The target is the plasmid stabilization system protein from Desulforamulus ruminis.

Target sequence: MDENEKHYRVVISQHANGRMWKHFYFLARVSEKAAEQMLNTMLKDIRSLETLPMRNPFYESSYLPENKYRYLLSAQRYRIVYFIEKAESTVYVEDIEDCRQSY

Starting binder sequence: MPISFAKLMERVIKRNSSGLFEFNSDLSKIDLSDLDSMTPEQLKDLADKVSAMREHYEEEARETNDPELGSLALQLGFIAGGLAFLAKEKEAQ

A model of the two together, with the target as the first chain:
Amino acid sequence: MDENEKHYRVVISQHANGRMWKHFYFLARVSEKAAEQMLNTMLKDIRSLETLPMRNPFYESSYLPENKYRYLLSAQRYRIVYFIEKAESTVYVEDIEDCRQSY
Amino acid sequence: MPISFAKLMERVIKRNSSGLFEFNSDLSKIDLSDLDSMTPEQLKDLADKVSAMREHYEEEARETNDPELGSLALQLGFIAGGLAFLAKEKEAQ
């Protein structure tokens, strides 16, 4: 059995979908072209989790269990936060956070 | 001129159907045009309909191990989430 060719279903939670549209709309008020490019990039990156989703580093958070969630950087600004349910061959995308810098 | 969220959503769905989103005949039977004119209740009902389609294709993808059906379910989930978000934004007005 070839584990490297295993395909996962990718499911975006209602919370993550809402966050994605909020980011999209916020950016579109500045530039519609940039917002469309960000959305296209983000959805392609989410779909990339259909293969080898364990390739990305673990996500560290005070609100989530250790060694469960992983993340993928997308569009140079967002973290796609997900976990893998191997028994179901499914990736669950649970959040999309804005990585903005703070002072 | 800033585009409304509803018009932006319509443009994104239509523009990406040939590249990122591959719509099937079931989705094409749902009228996603003129979202600006829909009430929050109408948008919630539409979101529920699209979400039911997502659940159907997600279950079928799992049963058949078909990644293309999984991709379709992902697209439907995204659309349903946008419709629900738009409904919520309109209620806040």

Every structure and every effect on binding described here is a computed prediction, not a measurement.

## Step 1

Q: Binder Phe5 rests on target Trp21 and Tyr25, and binder Ser71 hydrogen-bonds to target Arg47. Binder Arg54 and Gly82 graze target Val11 and Trp21, respectively. How would a binder carrying p.Phe5Tyr, p.Arg54Leu, p.Ser71Asp and p.Gly82Ile fare?

A: It is predicted to bind far worse, so the starting binder remains the working design. No reliable pose emerges. Isoleucine may crowd target Trp21, but no single change can be blamed.

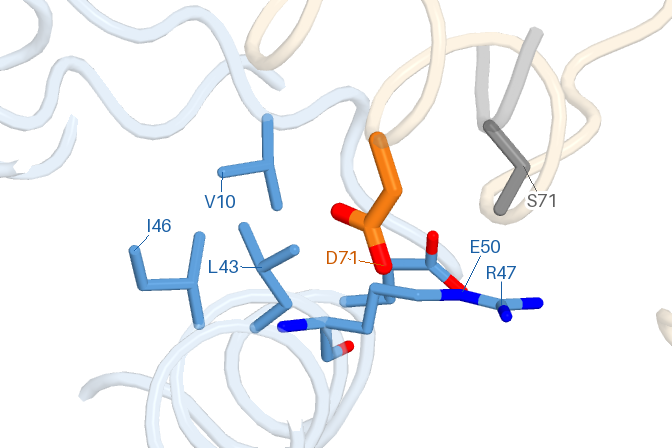
Binder p.Ser71Asp on the earlier pose, with the old side chain gray, the new one orange, and target residues including Arg47 and Glu50 blue. The close-ups each come from a single predicted structure, whose polar contacts are dashed; a bond that most other predictions lack is treated as absent in the text.

## Step 2

Q: Binder Asn16 and Gly82 brush target Asn40 and Trp21, respectively, while binder Arg62 lies against the similarly charged target Arg9. Are p.Asn16Tyr, p.Arg62Tyr and p.Gly82Gln likely to hurt?

A: Yes, predicted binding falls sharply, and the placement is uncertain. Again Gly82 gains a side chain, which hints at limited room there without proving it.

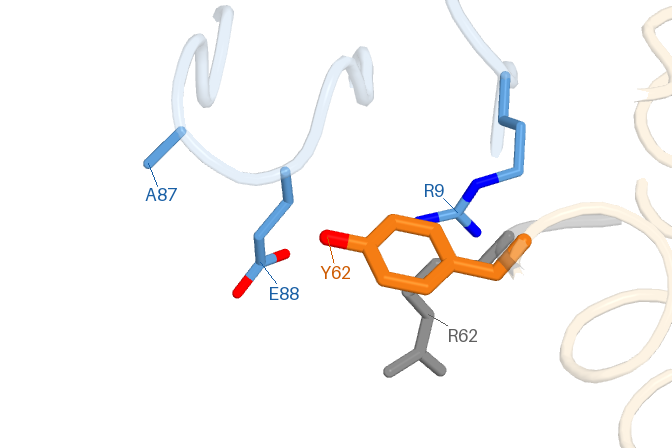
Binder p.Arg62Tyr on the earlier pose, near target Arg9, Ala87 and Glu88.

## Step 3

Q: Binder Met9 touches target Trp21, and binder Glu58 salt-bridges target Arg9 and touches target Val11. Binder Met1 and Leu20 make no lasting contact. Is binding better after p.Met1Asn, p.Met9Ile, p.Leu20Lys and p.Glu58Lys, or not?

A: No, it is predicted to be worse. The complex cannot be modelled confidently, though Lys58 might repel target Arg9.

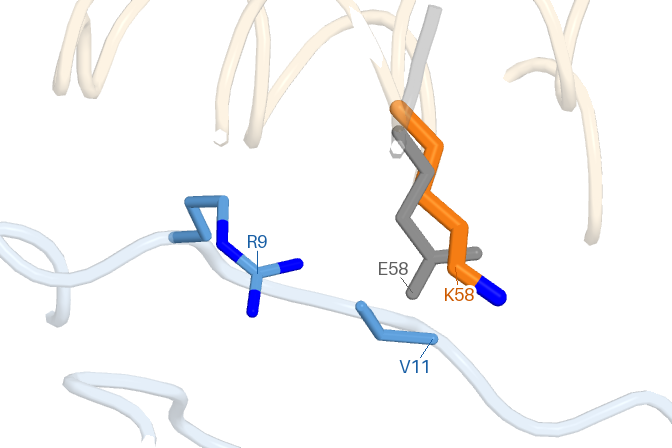
Binder p.Glu58Lys on the earlier pose, beside target Arg9 and Val11.

## Step 4

Q: Binder Arg11 and Glu58 pair with target Glu32 and Arg9, respectively, and binder Phe78 nestles among target Met20, Trp21, Leu39 and Leu43. Does a variant with p.Arg11Lys, p.Glu58Pro and p.Phe78Glu outperform the working design?

A: No, it is expected to underperform, and its pose is unresolved. Proline may disrupt the binder's third helix, and glutamate probably suits the hydrophobic patch poorly.

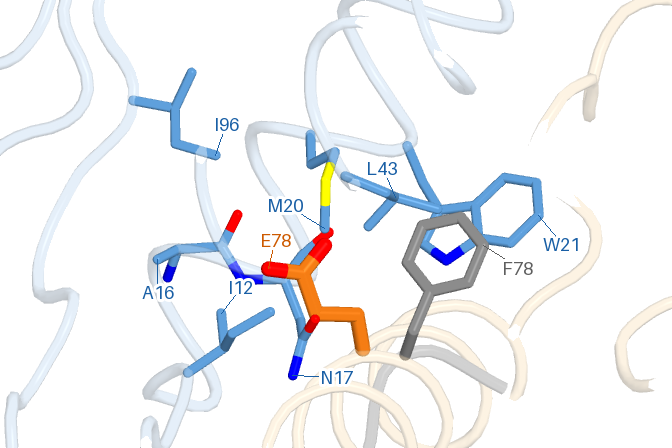
Binder p.Phe78Glu on the earlier pose, among target Ile12, Met20, Trp21 and Leu43.

## Step 5

Q: Ser4, in the binder's first helix, only skims target Tyr25. Were the binder to carry p.Ser4Arg, how would it fare?

A: Far better, by prediction, and this becomes the working design. Arg4 has no steady partner, although binder Val12 now reaches target Glu36 and binder Phe85 reaches target Tyr25. Longer-range attraction to the target's glutamates may help, but direct contacts do not explain so large a gain.

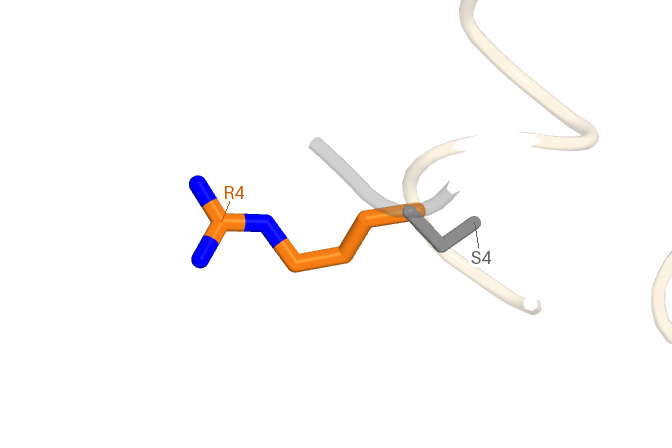
Binder p.Ser4Arg, with no target residue close enough to be drawn.

## Step 6

Q: Binder Arg15, further along that helix, forms a salt bridge with target Glu36. Could you say whether p.Arg15Met is likely to hurt?

A: Yes, it greatly weakens predicted binding. Methionine still touches target Glu36 but cannot pair with its charge, and the contacts gained in step 5 disappear. The salt bridge probably helps seat the helix.

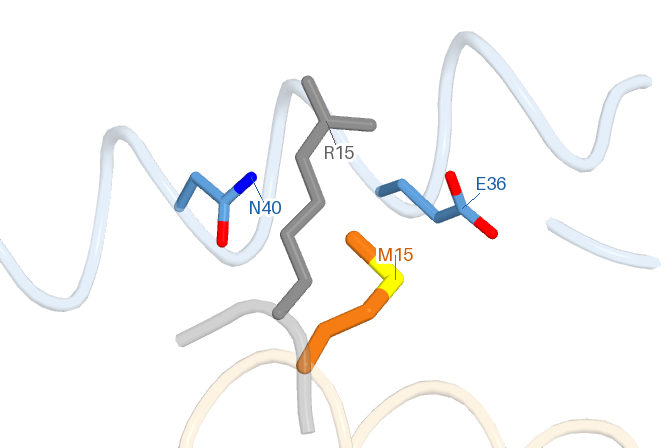
Binder p.Arg15Met beside target Glu36 and Asn40.

## Step 7

Q: Ser71, in the binder's fourth helix, hydrogen-bonds to target Arg47. Is binding better after p.Ser71Gln, or not?

A: Predicted binding is about unchanged, so serine stays. Glutamine bonds to target Glu50 instead, while binder Glu58 loses its salt bridge and binder Leu74 leaves target Arg47. The gains and losses may cancel.

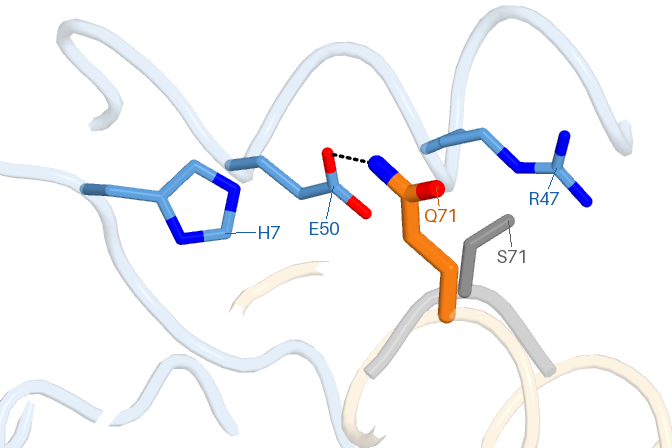
Binder p.Ser71Gln near target His7, Arg47 and Glu50.

## Step 8

Q: Binder Arg62, in the third helix, presses against target Arg9, positive beside positive. Is it fair to say that p.Arg62Lys outperforms the working design?

A: No, the two are computed to be on par, and arginine stays. Lysine keeps the packing without the close approach of charges, but it is still positive, which may limit any benefit.

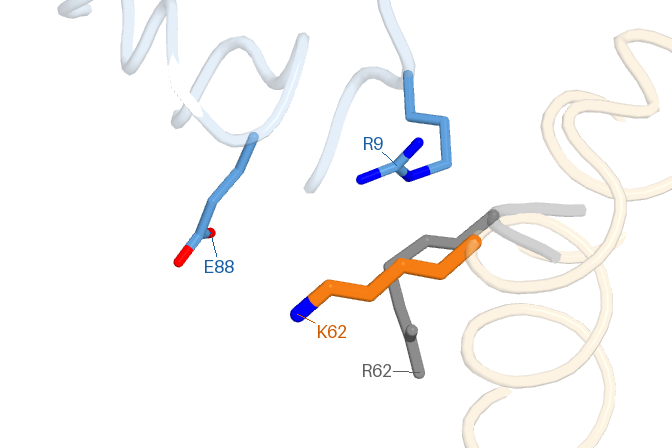
Binder p.Arg62Lys near target Arg9 and Glu88.

## Step 9

Q: Binder Phe78 currently contacts target Ile12, Met20, Leu43 and Ile46, with a backbone hydrogen bond to target Trp21. Binder Phe85 covers target Trp21, Lys22 and Tyr25, while binder Lys90 has no steady partner. How would p.Phe78Val, p.Phe85Tyr and p.Lys90Val fare?

A: Better, by prediction, and all three are kept. Val78 retains the backbone bond and fits against target Met20, Trp21 and Leu43. Binder Tyr85 keeps its neighbours, Val90 stays uninvolved, and Glu58 loses its salt bridge. A smaller hydrophobic residue seems acceptable at 78, though the credit cannot be divided.

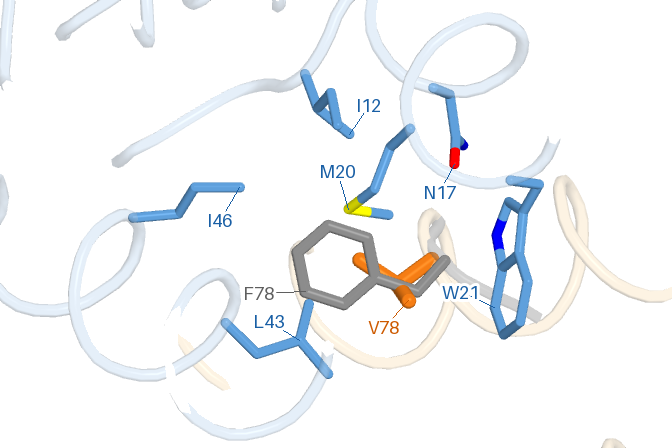
Binder p.Phe78Val among target Ile12, Met20, Trp21, Leu43 and Ile46.

## Step 10

Q: Binder Leu8 lies on target Phe24, Glu32 and Glu36, and binder Glu89 on target Tyr25. Binder Gly77 makes a backbone hydrogen bond to target Asn17, and binder Pro2 has no stable contact. Are p.Pro2Leu, p.Leu8Phe, p.Gly77Ala and p.Glu89Leu likely to hurt?

A: No, they are predicted to help, and all join the working design. Phe8 additionally reaches target Ala28 and Ala35. Binder Ala77 keeps the backbone bond, and Leu89 leans on target Tyr25, which binder Leu2 grazes. Broader nonpolar packing and alanine's helix preference may outweigh contacts lost elsewhere.

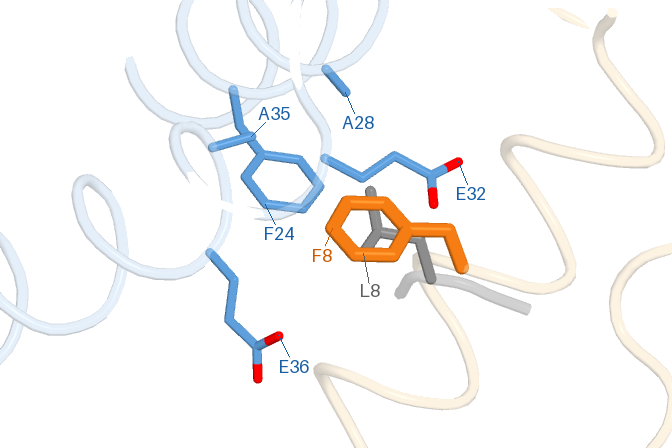
Binder p.Leu8Phe against target Phe24, Ala28, Glu32, Ala35 and Glu36.

## Step 11

Q: Leu89, late in the binder's fourth helix, sits against target Tyr25. Is binding better after p.Leu89Asn, or not?

A: No, it is modelled as worse. The polar asparagine loses that contact, suggesting that a nonpolar partner for the ring matters.

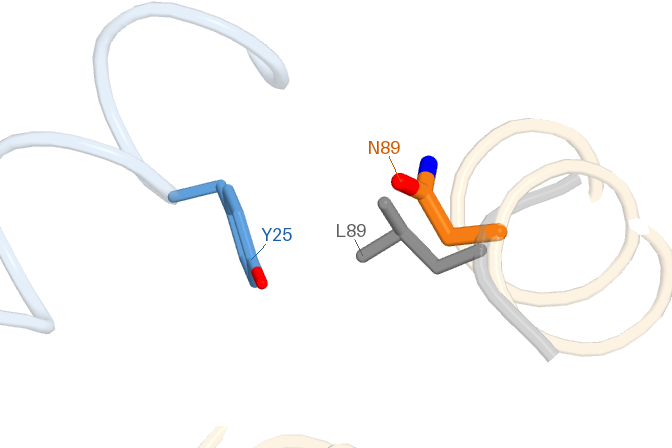
Binder p.Leu89Asn near target Tyr25.

## Step 12

Q: Binder Met1 touches target Arg29, binder Arg15 and Ser71 bond to target Glu36 and Arg47, respectively, and binder Gly81 skims target Asn17 and Trp21. Does a variant with p.Met1Ile, p.Arg15Leu, p.Ser71Asp and p.Gly81Phe outperform the working design?

A: No, it is predicted to fall far short. Binder Ile1 and Leu15 lose contact. Asp71 pairs with target Arg47 but approaches the negative target Glu50, and binder Phe81 spreads over target Gln14, Asn17, Gly18 and Trp21. Given step 6, losing Arg15 is a plausible cause.

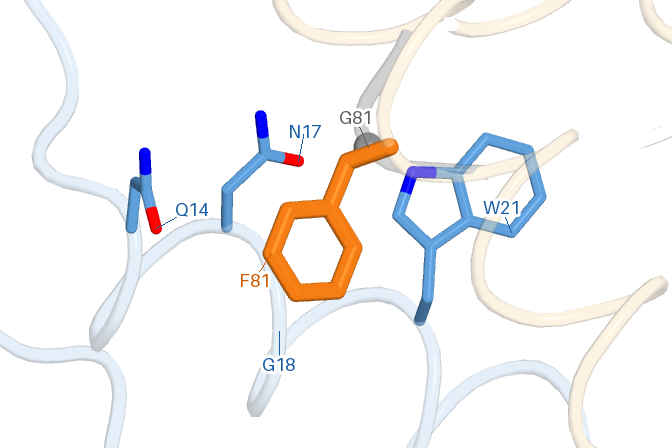
Binder p.Gly81Phe beside target Gln14, Asn17, Gly18 and Trp21.

## Step 13

Q: Binder Met1 and Leu89 rest on target Arg29 and Tyr25, respectively, and binder Asn16 now hydrogen-bonds to target Asn40. How would p.Met1Phe, p.Asn16Gln and p.Leu89Glu fare?

A: Worse, by prediction. Phe1 covers target Tyr25, Ala28 and Arg29, while binder Gln16 and Glu89 keep their partners. The contacts offer no clear explanation, though glutamate may suit the tyrosine ring less than leucine does.

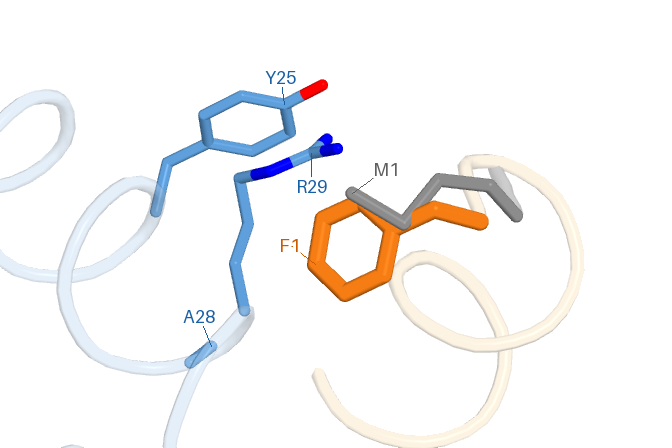
Binder p.Met1Phe near target Tyr25, Ala28 and Arg29.

## Step 14

Q: Binder Arg4 now salt-bridges target Glu32. Binder Phe5 contacts target Phe24, Tyr25 and Ala28; binder Leu74, target Val10, Ile12 and Ile46; and binder Leu89, target Tyr25. Are p.Arg4Glu, p.Phe5His, p.Leu74Ala and p.Leu89Gly likely to hurt?

A: Yes, predicted binding drops steeply. The binder adopts a different pose, with Glu4, Ala74 and Gly89 disengaged and His5 meeting target Glu36 and Asn40. Reversing a charge while stripping hydrophobic anchors probably undoes the original fit.

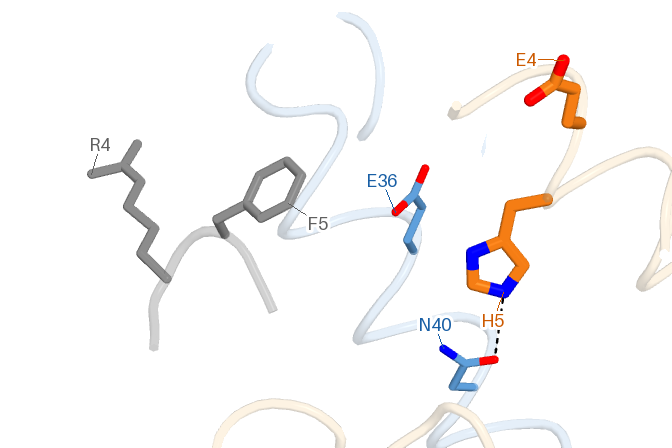
Binder p.Phe5His and p.Arg4Glu, with the old binder laid onto the new pose and target Glu36 and Asn40 drawn.

## Step 15

Q: Binder Phe5 lies across target Phe24, Tyr25 and Ala28, while binder Asn16 and Leu89 meet target Asn40 and Tyr25, respectively. Is binding better after p.Phe5Leu, p.Asn16Thr and p.Leu89Val, or not?

A: No, it is computed to be worse. Leu5 trades target Phe24 for target Arg29, binder Thr16 lacks the hydrogen bond, and Val89 still touches target Tyr25. Lost aromatic and polar contacts may both contribute.

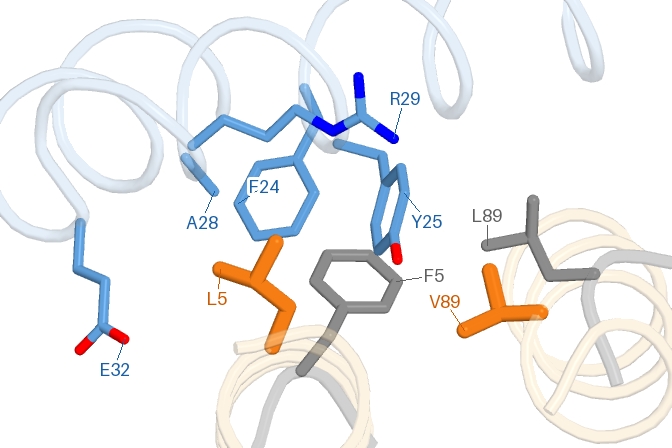
Binder p.Phe5Leu and p.Leu89Val near target Phe24, Tyr25, Ala28 and Arg29.

## Step 16

Q: Binder Leu2 brushes target Tyr25, binder Leu89 rests on it, and binder Glu58 touches target Val11. Does a variant with p.Leu2Phe, p.Glu58Leu and p.Leu89Met outperform the working design?

A: No, it is expected to underperform. Phe2 and Met89 both contact target Tyr25, while binder Leu58 and Asn65 pick up target Arg9. These added contacts leave the decline unexplained.

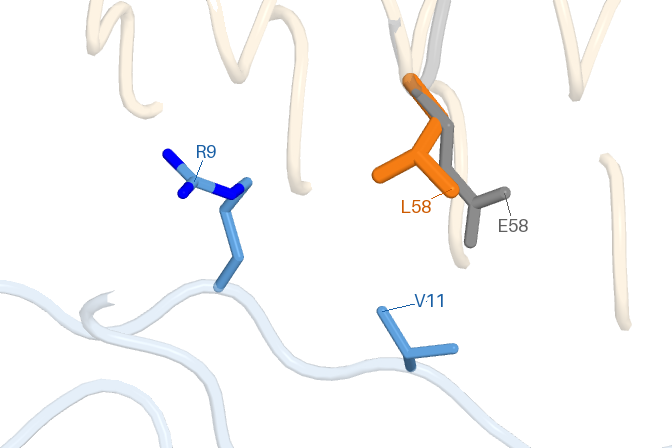
Binder p.Glu58Leu beside target Arg9 and Val11.

## Step 17

Q: Binder Leu89 still leans on target Tyr25. Were the binder to carry p.Leu89Phe alone, how would it fare?

A: It is predicted to bind worse. Phenylalanine keeps the contact, but binder Asn16 loses its bond to target Asn40, despite some new packing elsewhere. The bulkier ring may shift how the binder sits.

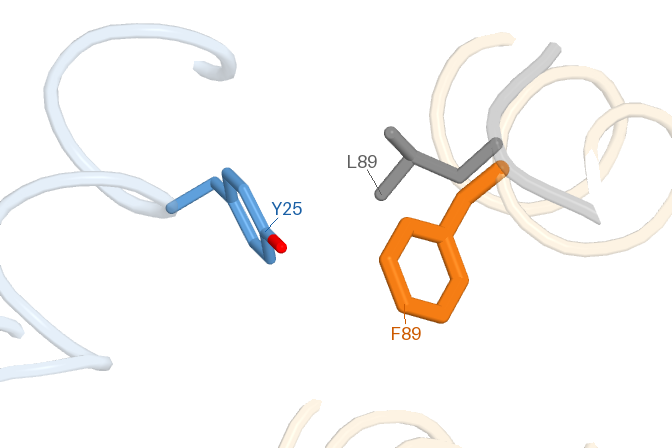
Binder p.Leu89Phe beside target Tyr25.

## Step 18

Q: Binder Val12 touches target Phe24 and Glu36, the latter paired with binder Arg15. Binder Glu58 meets target Val11, and binder Gly81 grazes target Asn17 and Trp21. Are p.Val12Ile, p.Arg15Gln, p.Glu58Met and p.Gly81Asp likely to hurt?

A: Yes, predicted binding is far worse, with no dependable pose. Removing the charge at binder position 15 is again a suspect, though the other changes may contribute.

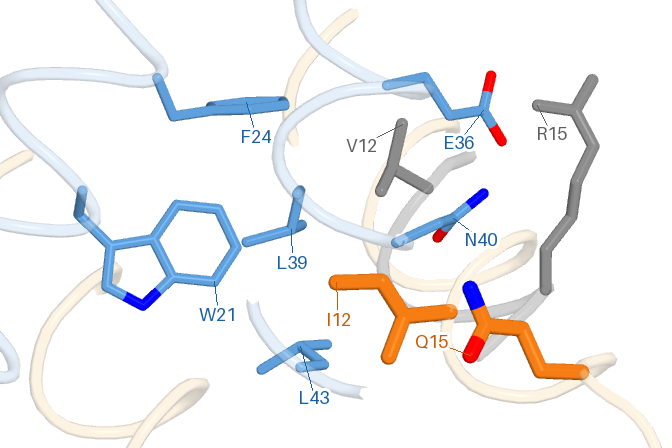
Binder p.Val12Ile and p.Arg15Gln on the earlier pose, near target Phe24, Glu36, Leu39 and Asn40.

## What the predictions favor

The best design comes from step 10 and is predicted to bind far better than the start. It carries p.Pro2Leu, p.Ser4Arg, p.Leu8Phe, p.Gly77Ala, p.Phe78Val, p.Phe85Tyr, p.Glu89Leu and p.Lys90Val.

Final binder sequence: MLIRFAKFMERVIKRNSSGLFEFNSDLSKIDLSDLDSMTPEQLKDLADKVSAMREHYEEEARETNDPELGSLALQLAVIAGGLAYLAKLVEAQ

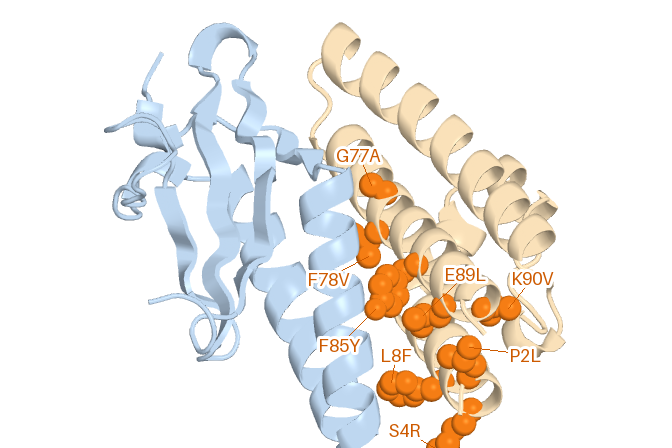
The final complex, with the target pale blue, the binder pale orange, and side chains that differ from the start as orange spheres.

On the binder's first helix, the predictions favor arginines at 4, 11 and 15, facing target Glu32 and Glu36. Single changes support Arg4 and Arg15 most strongly. Hydrophobic binder Phe5, Phe8 and Val12 surround target Phe24, and binder Asn16 hydrogen-bonds to target Asn40.

On the fourth helix, they favor aliphatic residues at 74 and 78 for the patch spanning target Ile12, Met20, Leu43 and Ile46, and an aromatic residue at 85 over target Trp21. Against target Tyr25, leucine at binder position 89 is preferred to both asparagine and phenylalanine.

The predictions argue against neutral replacements for binder Arg15. Less certainly, since these changes come only in groups, they disfavor enlarging Gly81 or Gly82, placing a charge at 78, or trimming Phe5 and Leu74. Extra contacts alone do not ensure better predicted binding.